Mutations in a nanobody designed against coatomer subunit zeta

The target is coatomer subunit zeta from Saponaria officinalis.

Target sequence: MAYRDLTPLVKNILLLDSEGKRVAVKYYSDDWGTHAAKLAYEKSVFTKTQKTNARTEAEITMFDNHIVIYKFVQDLHVFVTGGDDENELILDAVLQGFFDAVTLLLRNKVDKSEAL

Starting nanobody sequence: EVQLVESGGGQVETGGSLRLSCQASGSISSMSVMAWFRQRPGKEREFVATIVPAIDFITYGSSVKGRFTISRDNAKSTVYLQMNSLKPEDTAVYYCYAVKNGVESWGQGTQVTVSS

Modelled complex:
């Protein structure tokens, strides 16, 4: 039963606001076993990345045996996390899809709190 | 550019259901994002639903959430919009949308008319 949980390419996606609070999150792996571990991870990623200029191009950072690729739009910080052995080009493609979806919502004036 | 062909539009009574289909010329898995939009009479085109195929991230516009469901069939290269509990205000031309390699593609649209 537990062996069926193959390590996913993407371990989580995060959409955080400019204060680092959750707007939308999804975890695909068990690397963060508790709600508290998830919140601690989100705060750490936000703190490490918040001052970078990730608005023109996606940025990459290494964090706790993970690759984090991220990009900012308006007041939102968009993150995709993979394992440290993952192909960064594949993770970038995933980030671009997630970022495009967020951008679509913003461009079309969709209420983030209701849609997400 | 991806070719997108919508079908399944038609006339239906208030409270009824329709399922729209969007057949793509390429694999759904290769799209960074796919979506449905609609244009109601006298209104600008508005967002309905989106899916990020790589991560199955799905969102809905607030006016359709709970009534509409976006889904896909990779084998048929098709994305669906199941529309339930239809209202006269759902009357619109519905458009399929996709992004692949940074290039946006739109379908020709399919008319949905919801009568009292």
């Amino acid at each position: 039963m537990a062996y069926r949980d193959l390590t996913p390419l993407v371990k989580n996606i995060l959409l955080l606001d400019s204060e680092g609070k959750r707007v939308a999150v999804k975890y695909y792996s068990d690397d963060w076993g508790t709600h508290a571990a998830k919140l601690a991870y989100e705060k750490s990623v936000f703190t490490k990345t918040q001052k970078t200029n990730a608005r023109t191009e996606a940025e990459i950072t290494m964090f706790d045996n993970h690759i984090v690729i991220y990009k900012f739009v308006q007041d939102l910080h968009v993150f995709v996390t993979g394992g440290d052995d993952e192909n960064e080009l594949i993770l970038d493609a995933v980030l671009q899809g997630f970022f495009d979806a967020v951008t679509l919502l913003l461009r079309n004036k969709v209420d983030k709190s209701e849609a997400l | 550019e991806v070719q997108l062909v919508e079908s399944g539009g038609g006339q239906v009574e208030t409270g009824g259901s329709l399922r729209l289909s969007c057949q793509a010329s390429g694999s759904i898995s290769s799209m960074s994002v796919m979506a449905w939009f609609r244009q109601r009479p006298g209104k600008e085109r508005e967002f309905v639903a989106t899916i990020v195929p790589a991560i199955d991230f799905i969102t809905y516009g607030s006016s359709v959430k709970g009534r509409f469901t976006i889904s896909r069939d990779n084998a048929k290269s098709t994305v669906y919009l199941q529309m339930n509990s239809l209202k006269p205000e759902d009357t619109a031309v519905y458009y399929c949308y996709a992004v692949k390699n940074g290039v946006e593609s739109w379908g020709q649209g399919t008319q949905v008319t919801v009568s009292s």

All structures and effects described here are computed predictions, and none has been confirmed by experiment.

The first candidate combines I55M and T59Y in CDR2 (numbered sequentially along the chain, not by an antibody scheme), and its predicted affinity is lower than that of the start. I55 lies against target V10, I13, V94 and F98 and makes a backbone hydrogen bond to Y28. Methionine still touches Y28 but loses that bond, along with V10 and F98. Tyrosine extends the reach of position 59 from target L105 to V110, E114 and A115. Neither mutation can be blamed alone, and both are dropped.

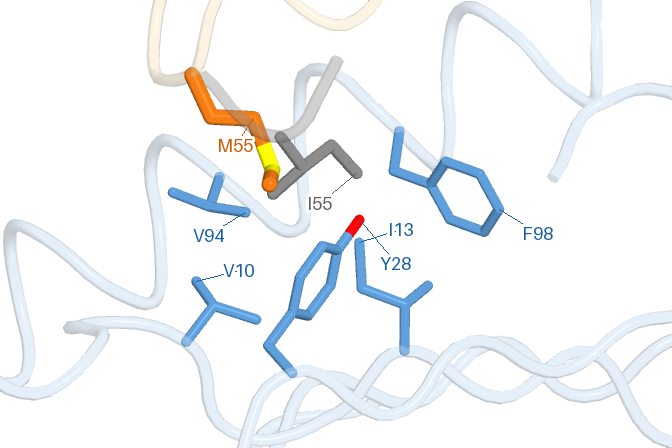
I55M, with the old side chain in gray, the new one in orange, and target V10, I13, Y28, V94 and F98 in blue. Each close-up shows one of several predicted models, with close polar atoms joined by dashes; only those that persist from model to model count as bonds in the text.

A35F, in CDR1, is predicted to be strongly deleterious. The alanine only grazes target L104, whereas phenylalanine meets the helical residues A101, L104 and L105. Meanwhile, binder F47 loses target N108 and binder I55 loses target F98, suggesting that the ring is too bulky to fit without disturbing other packing.

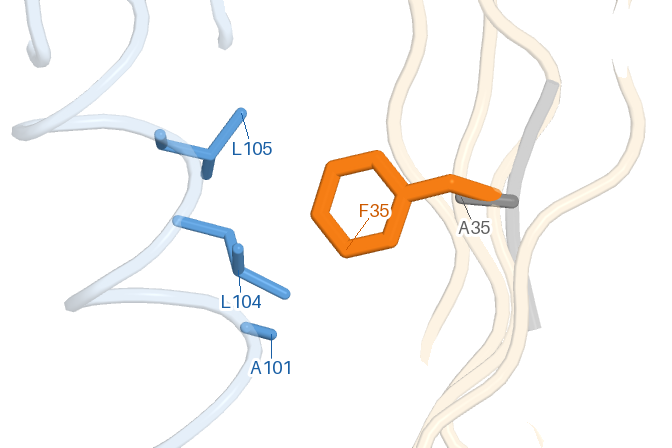
A35F beside target A101, L104 and L105.

The CDR2 mutation T59V is predicted to bind more tightly than the start. Valine keeps the threonine's contact with target L105 and adds A115. The two side chains are similar in shape, but a methyl in place of the hydroxyl probably suits these nonpolar neighbors better. This candidate becomes the working design.

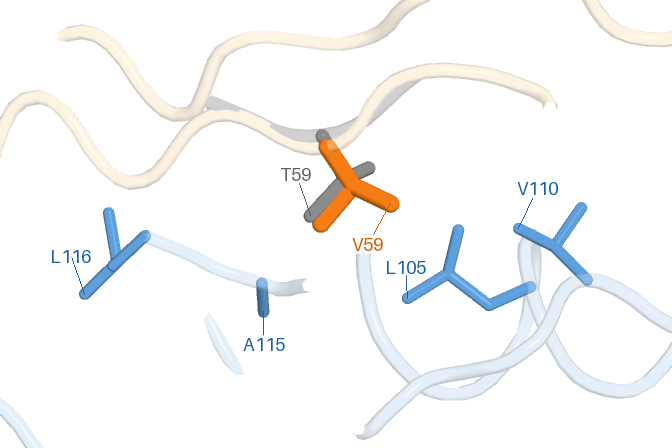
T59V with target L105, V110, A115 and L116.

With A35G in CDR1, the next candidate scores below the working design. The alanine's light touch on target L104 disappears, binder F37 parts from target L104 and N108, and binder F47 from target L105. Alanine may therefore be large enough to support these framework aromatics without crowding them, and it is retained.

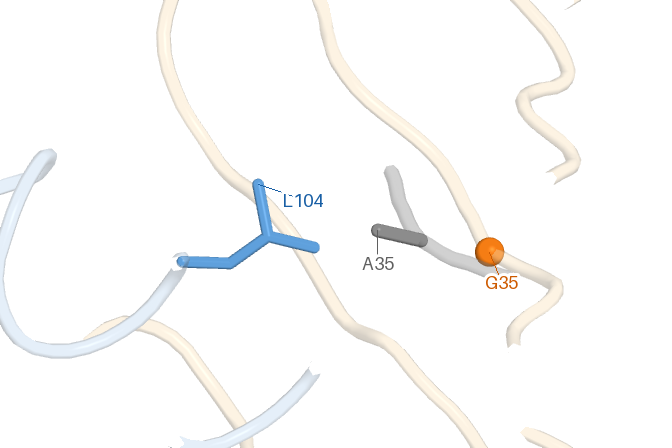
A35G near target L104.

Together, the CDR1 mutations S30I and V33M are favored by the calculation. Serine has no stable target contact, while isoleucine brushes L6 in a target loop. At position 33, valine reaches only target A101, whereas the longer methionine spans D100, A101 and L104 along the helix. The added packing may outweigh the loss of the hydrogen bond from binder S32 to target D100, although the share of each mutation is unresolved. Both are carried forward.

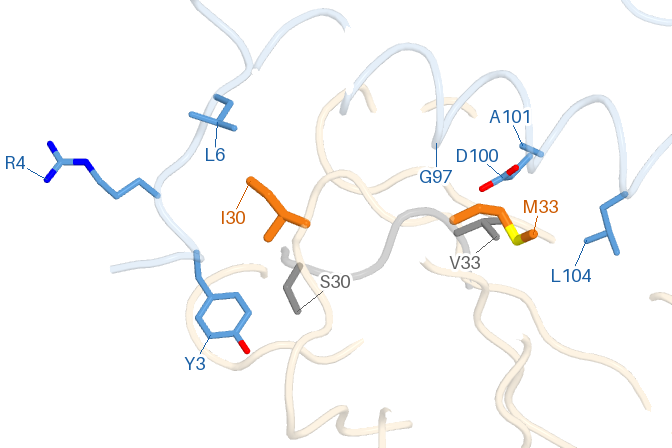
V33M and S30I, with target residues including L6, D100, A101 and L104.

Shortening the new CDR1 isoleucine through I30V lowers predicted affinity. The marginal contact with target L6 is gone and binder M33 loses target A101, although binder S32 regains its hydrogen bond to target D100. The extra carbon of isoleucine may help to position CDR1, and I30 stays.

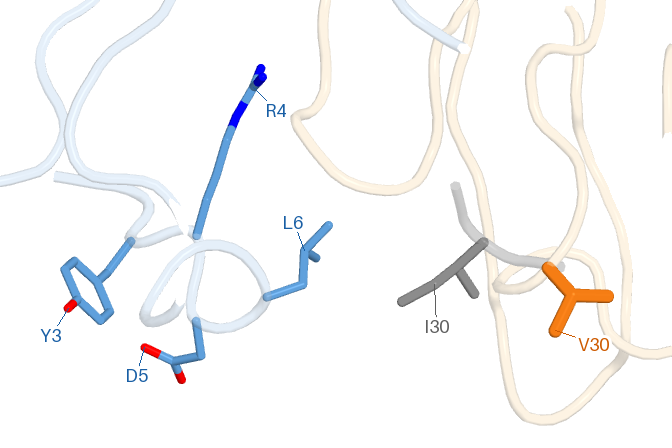
I30V alongside target Y3, R4, D5 and L6.

A candidate pairing M31I in CDR1 with the reversion V59T in CDR2 is predicted to bind more weakly. M31 rests on target A93 and V94, while isoleucine finds no lasting partner. Threonine keeps the valine's contacts with target L105 and A115, but binder F57 loses target I13. The earlier preference for valine suggests that the reversion contributes, leaving the effect of M31I uncertain. Neither is kept.

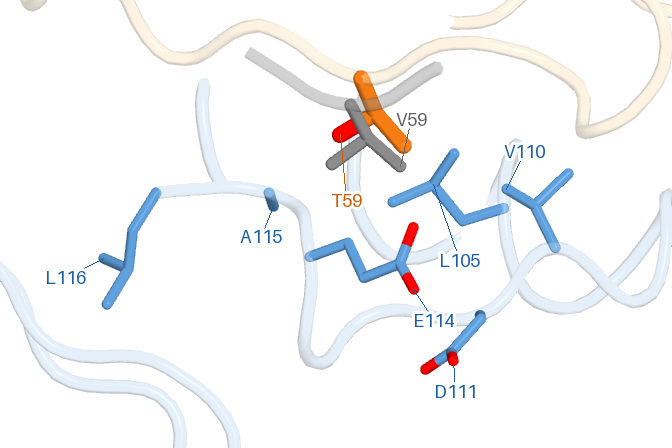
V59T amid target L105, V110, E114, A115 and L116.

F57Q, in CDR2, is strongly disfavored by the calculation. The phenylalanine sits among target I13, F98, A101, L105, A115 and L116, where strand, helix and loop residues form a hydrophobic surface. Glutamine keeps only L116 and forms a hydrogen bond to target K26. The nanobody shifts, and its I55 loses target V10 and F98 as well as the bond to Y28. Polar contacts, including a restored bond from binder S32 to target D100, apparently cannot replace the ring's packing.

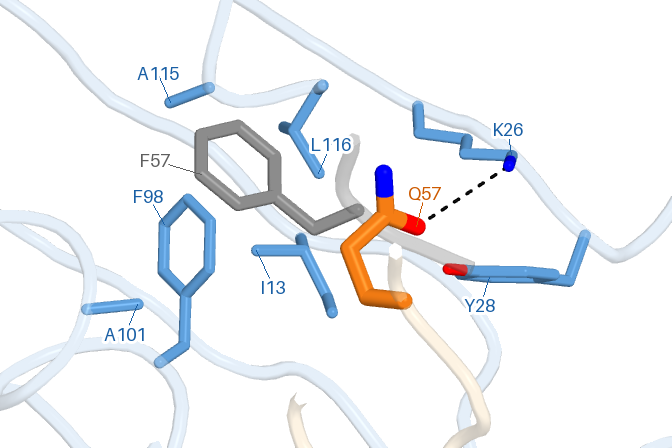
F57Q with target residues including I13, K26, F98, A101 and L116.

Predicted affinity is much lower with I55T, also in CDR2. Isoleucine engages target V10, I13, V94 and F98, but the threonine variant yields no reliable binding arrangement, so its contacts cannot be described. A smaller, more polar side chain is plausibly a poor match for this hydrophobic patch.

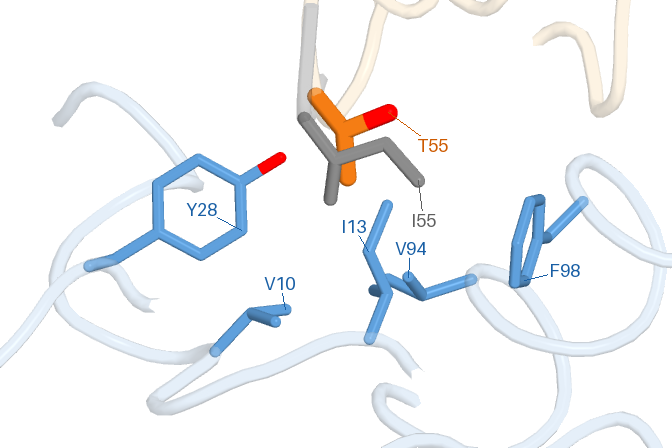
I55T shown with target V10, I13, Y28, V94 and F98.

The CDR2 mutation I58A is predicted to be deleterious. The main chain of I58 forms a hydrogen bond with that of target L116, and alanine does not maintain it. Binder V59 picks up L116, but binder F57 loses target L105 and A115, and the salt bridge from binder K65 to target E114 breaks. The branched isoleucine may act indirectly, holding this stretch of backbone in place, and it remains in the working design.

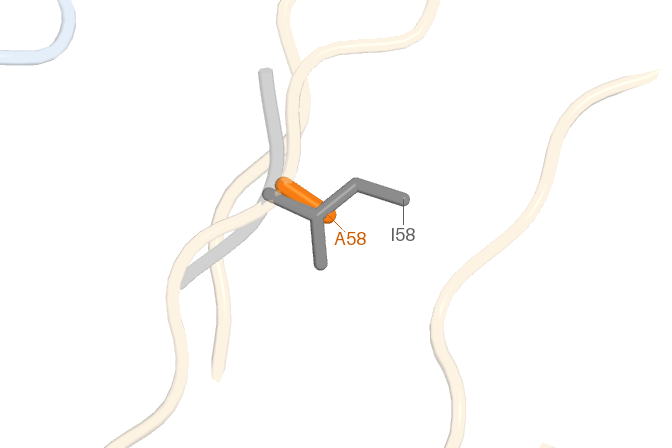
I58A, with no target residue near enough to be drawn.

Placing an aromatic ring in CDR2 through I55F gives a candidate that scores far below the working design. Phenylalanine preserves the contacts with target I13, V94 and F98 and the backbone hydrogen bond to Y28, while trading packing against V10 for packing against Y28. So modest a change does not explain the size of the penalty, though the site may require the shape of isoleucine as well as its hydrophobicity.

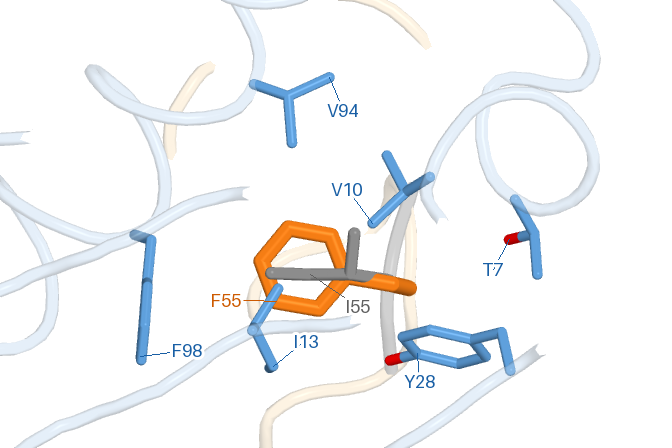
I55F among target T7, V10, I13, Y28, V94 and F98.

V52I adds a single carbon in CDR2 and is predicted to bind far more weakly. Valine lies against G97 of the target helix, and isoleucine also reaches F98 and A101. However, the nanobody moves, separating its I55 from target F98 and its F57 from target A101 and L105. Glycine allows a close approach to a helix, and the larger side chain probably acts as a wedge there.

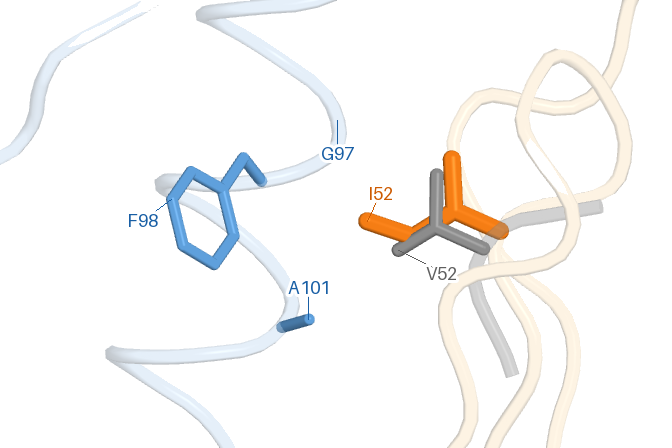
V52I facing target G97, F98 and A101.

M31G removes a CDR1 side chain, and predicted affinity is higher. The methionine's packing against target A93 and V94 gives way to glancing contact with A93 and G97. In exchange, binder V52 gains target F98 and binder A54 gains target V94. Reduced bulk or greater backbone freedom may let CDR2 settle against the helix. The mutation joins the working design.

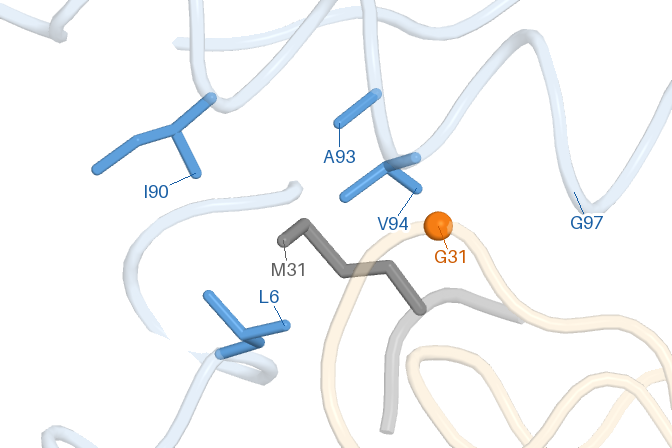
M31G near target L6, I90, A93, V94 and G97.

The combination of F57I in CDR2 and V99A in CDR3 is strongly disfavored by the calculation. Isoleucine keeps target I13 and touches L116, but gives up the ring's contacts with F98, A101, L105 and A115. Binder V52 and A54 also lose their hold on the helix. Position 99 contacts target D100 with either side chain, so the visible losses lie in CDR2, although this pair alone cannot assign the cause.

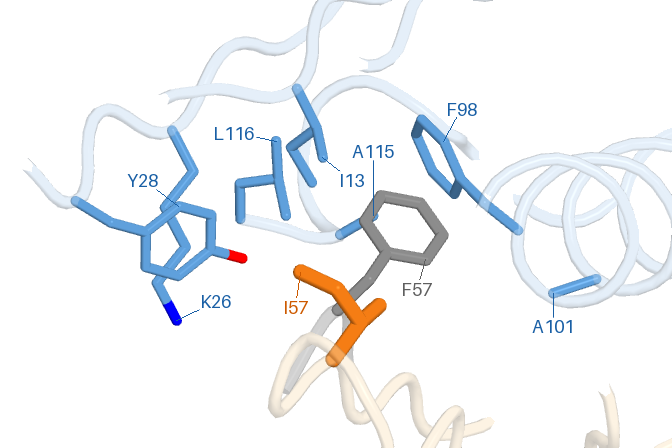
F57I with target residues including I13, F98, A101, A115 and L116.

F57G, which deletes the CDR2 ring altogether, scores far below the working design. Of the broad hydrophobic contact, only a faint touch on target A115 survives. Binder I58 also loses its main-chain bond to target L116, and binder K65 leaves target E114, suggesting that the ring helps to secure neighboring interactions.

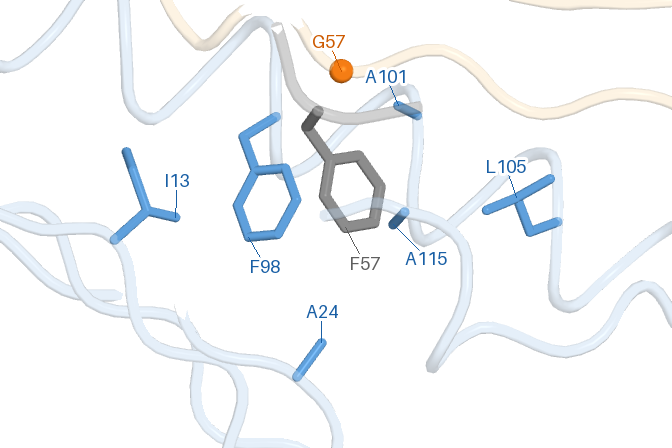
F57G beside target I13, A24, F98, A101, L105 and A115.

Made alone, F57I is predicted to be strongly deleterious. Isoleucine again reaches only target I13 and L116, and binder I58 loses its bond to the latter. Binder V52 loses target F98, while binder A54 exchanges target V94 for L6 and binder I30 gains target A93. A large penalty thus arises without V99A, probably because a smaller aliphatic group cannot cover the surface that the ring does.

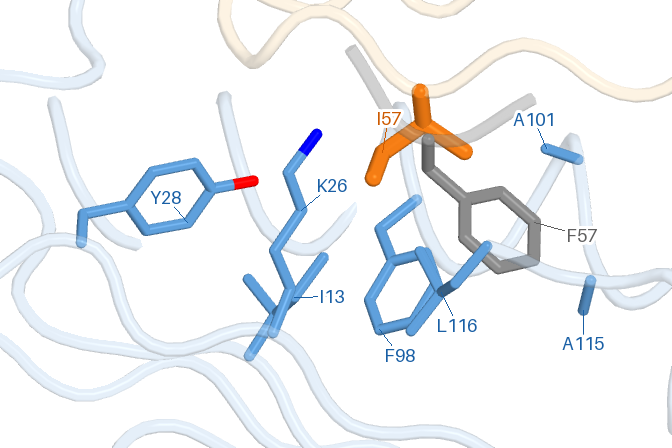
F57I shown against target I13, K26, Y28, F98, A101, A115 and L116.

The best design carries S30I, M31G, V33M and T59V. Its predicted affinity is much higher than that of the start, and its interface is modelled with confidence.

Final nanobody sequence: EVQLVESGGGQVETGGSLRLSCQASGSISIGSMMAWFRQRPGKEREFVATIVPAIDFIVYGSSVKGRFTISRDNAKSTVYLQMNSLKPEDTAVYYCYAVKNGVESWGQGTQVTVSS

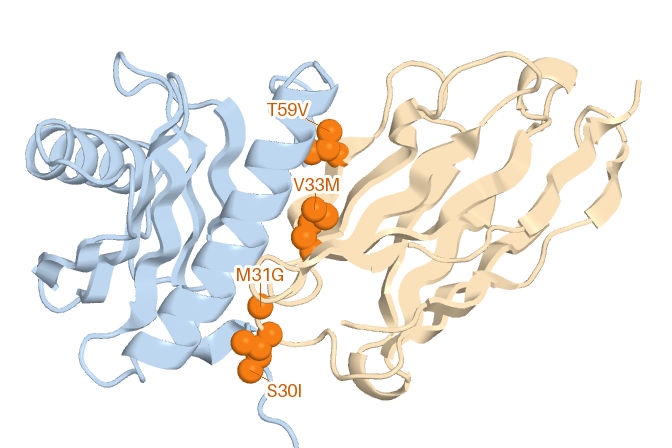
The whole final complex, with the target in pale blue, the binder in pale orange and the side chains that differ from the start as orange spheres.

The predictions favor a closely fitted, largely hydrophobic interface centered on CDR2. They prefer isoleucine at binder position 55, against target V10, I13 and F98, and phenylalanine at 57, bridging target I13, F98, A101, L105 and A115. Valine suits position 52, opposite target G97, and position 59, beside target L105 and A115. Backbone hydrogen bonds link binder I55, D56 and I58 to target Y28, K26 and L116, respectively, with isoleucine preferred to alanine at 58. Binder F37, F47 and Y97 pack around target L104, although no candidate varies them.

In CDR1, the calculation favors isoleucine over valine at 30, glycine at 31 and alanine at 35. Methionine at 33 lies along the target helix, though it is introduced only together with S30I. The changes to avoid, according to these predictions, are added bulk at 35 or 52, removal of the methyl group at 35, a polar or aromatic replacement at 55, and loss of the ring at 57. Extra contact at one position appears to be of little value when it pulls binder I55 and F57 from their places on the target.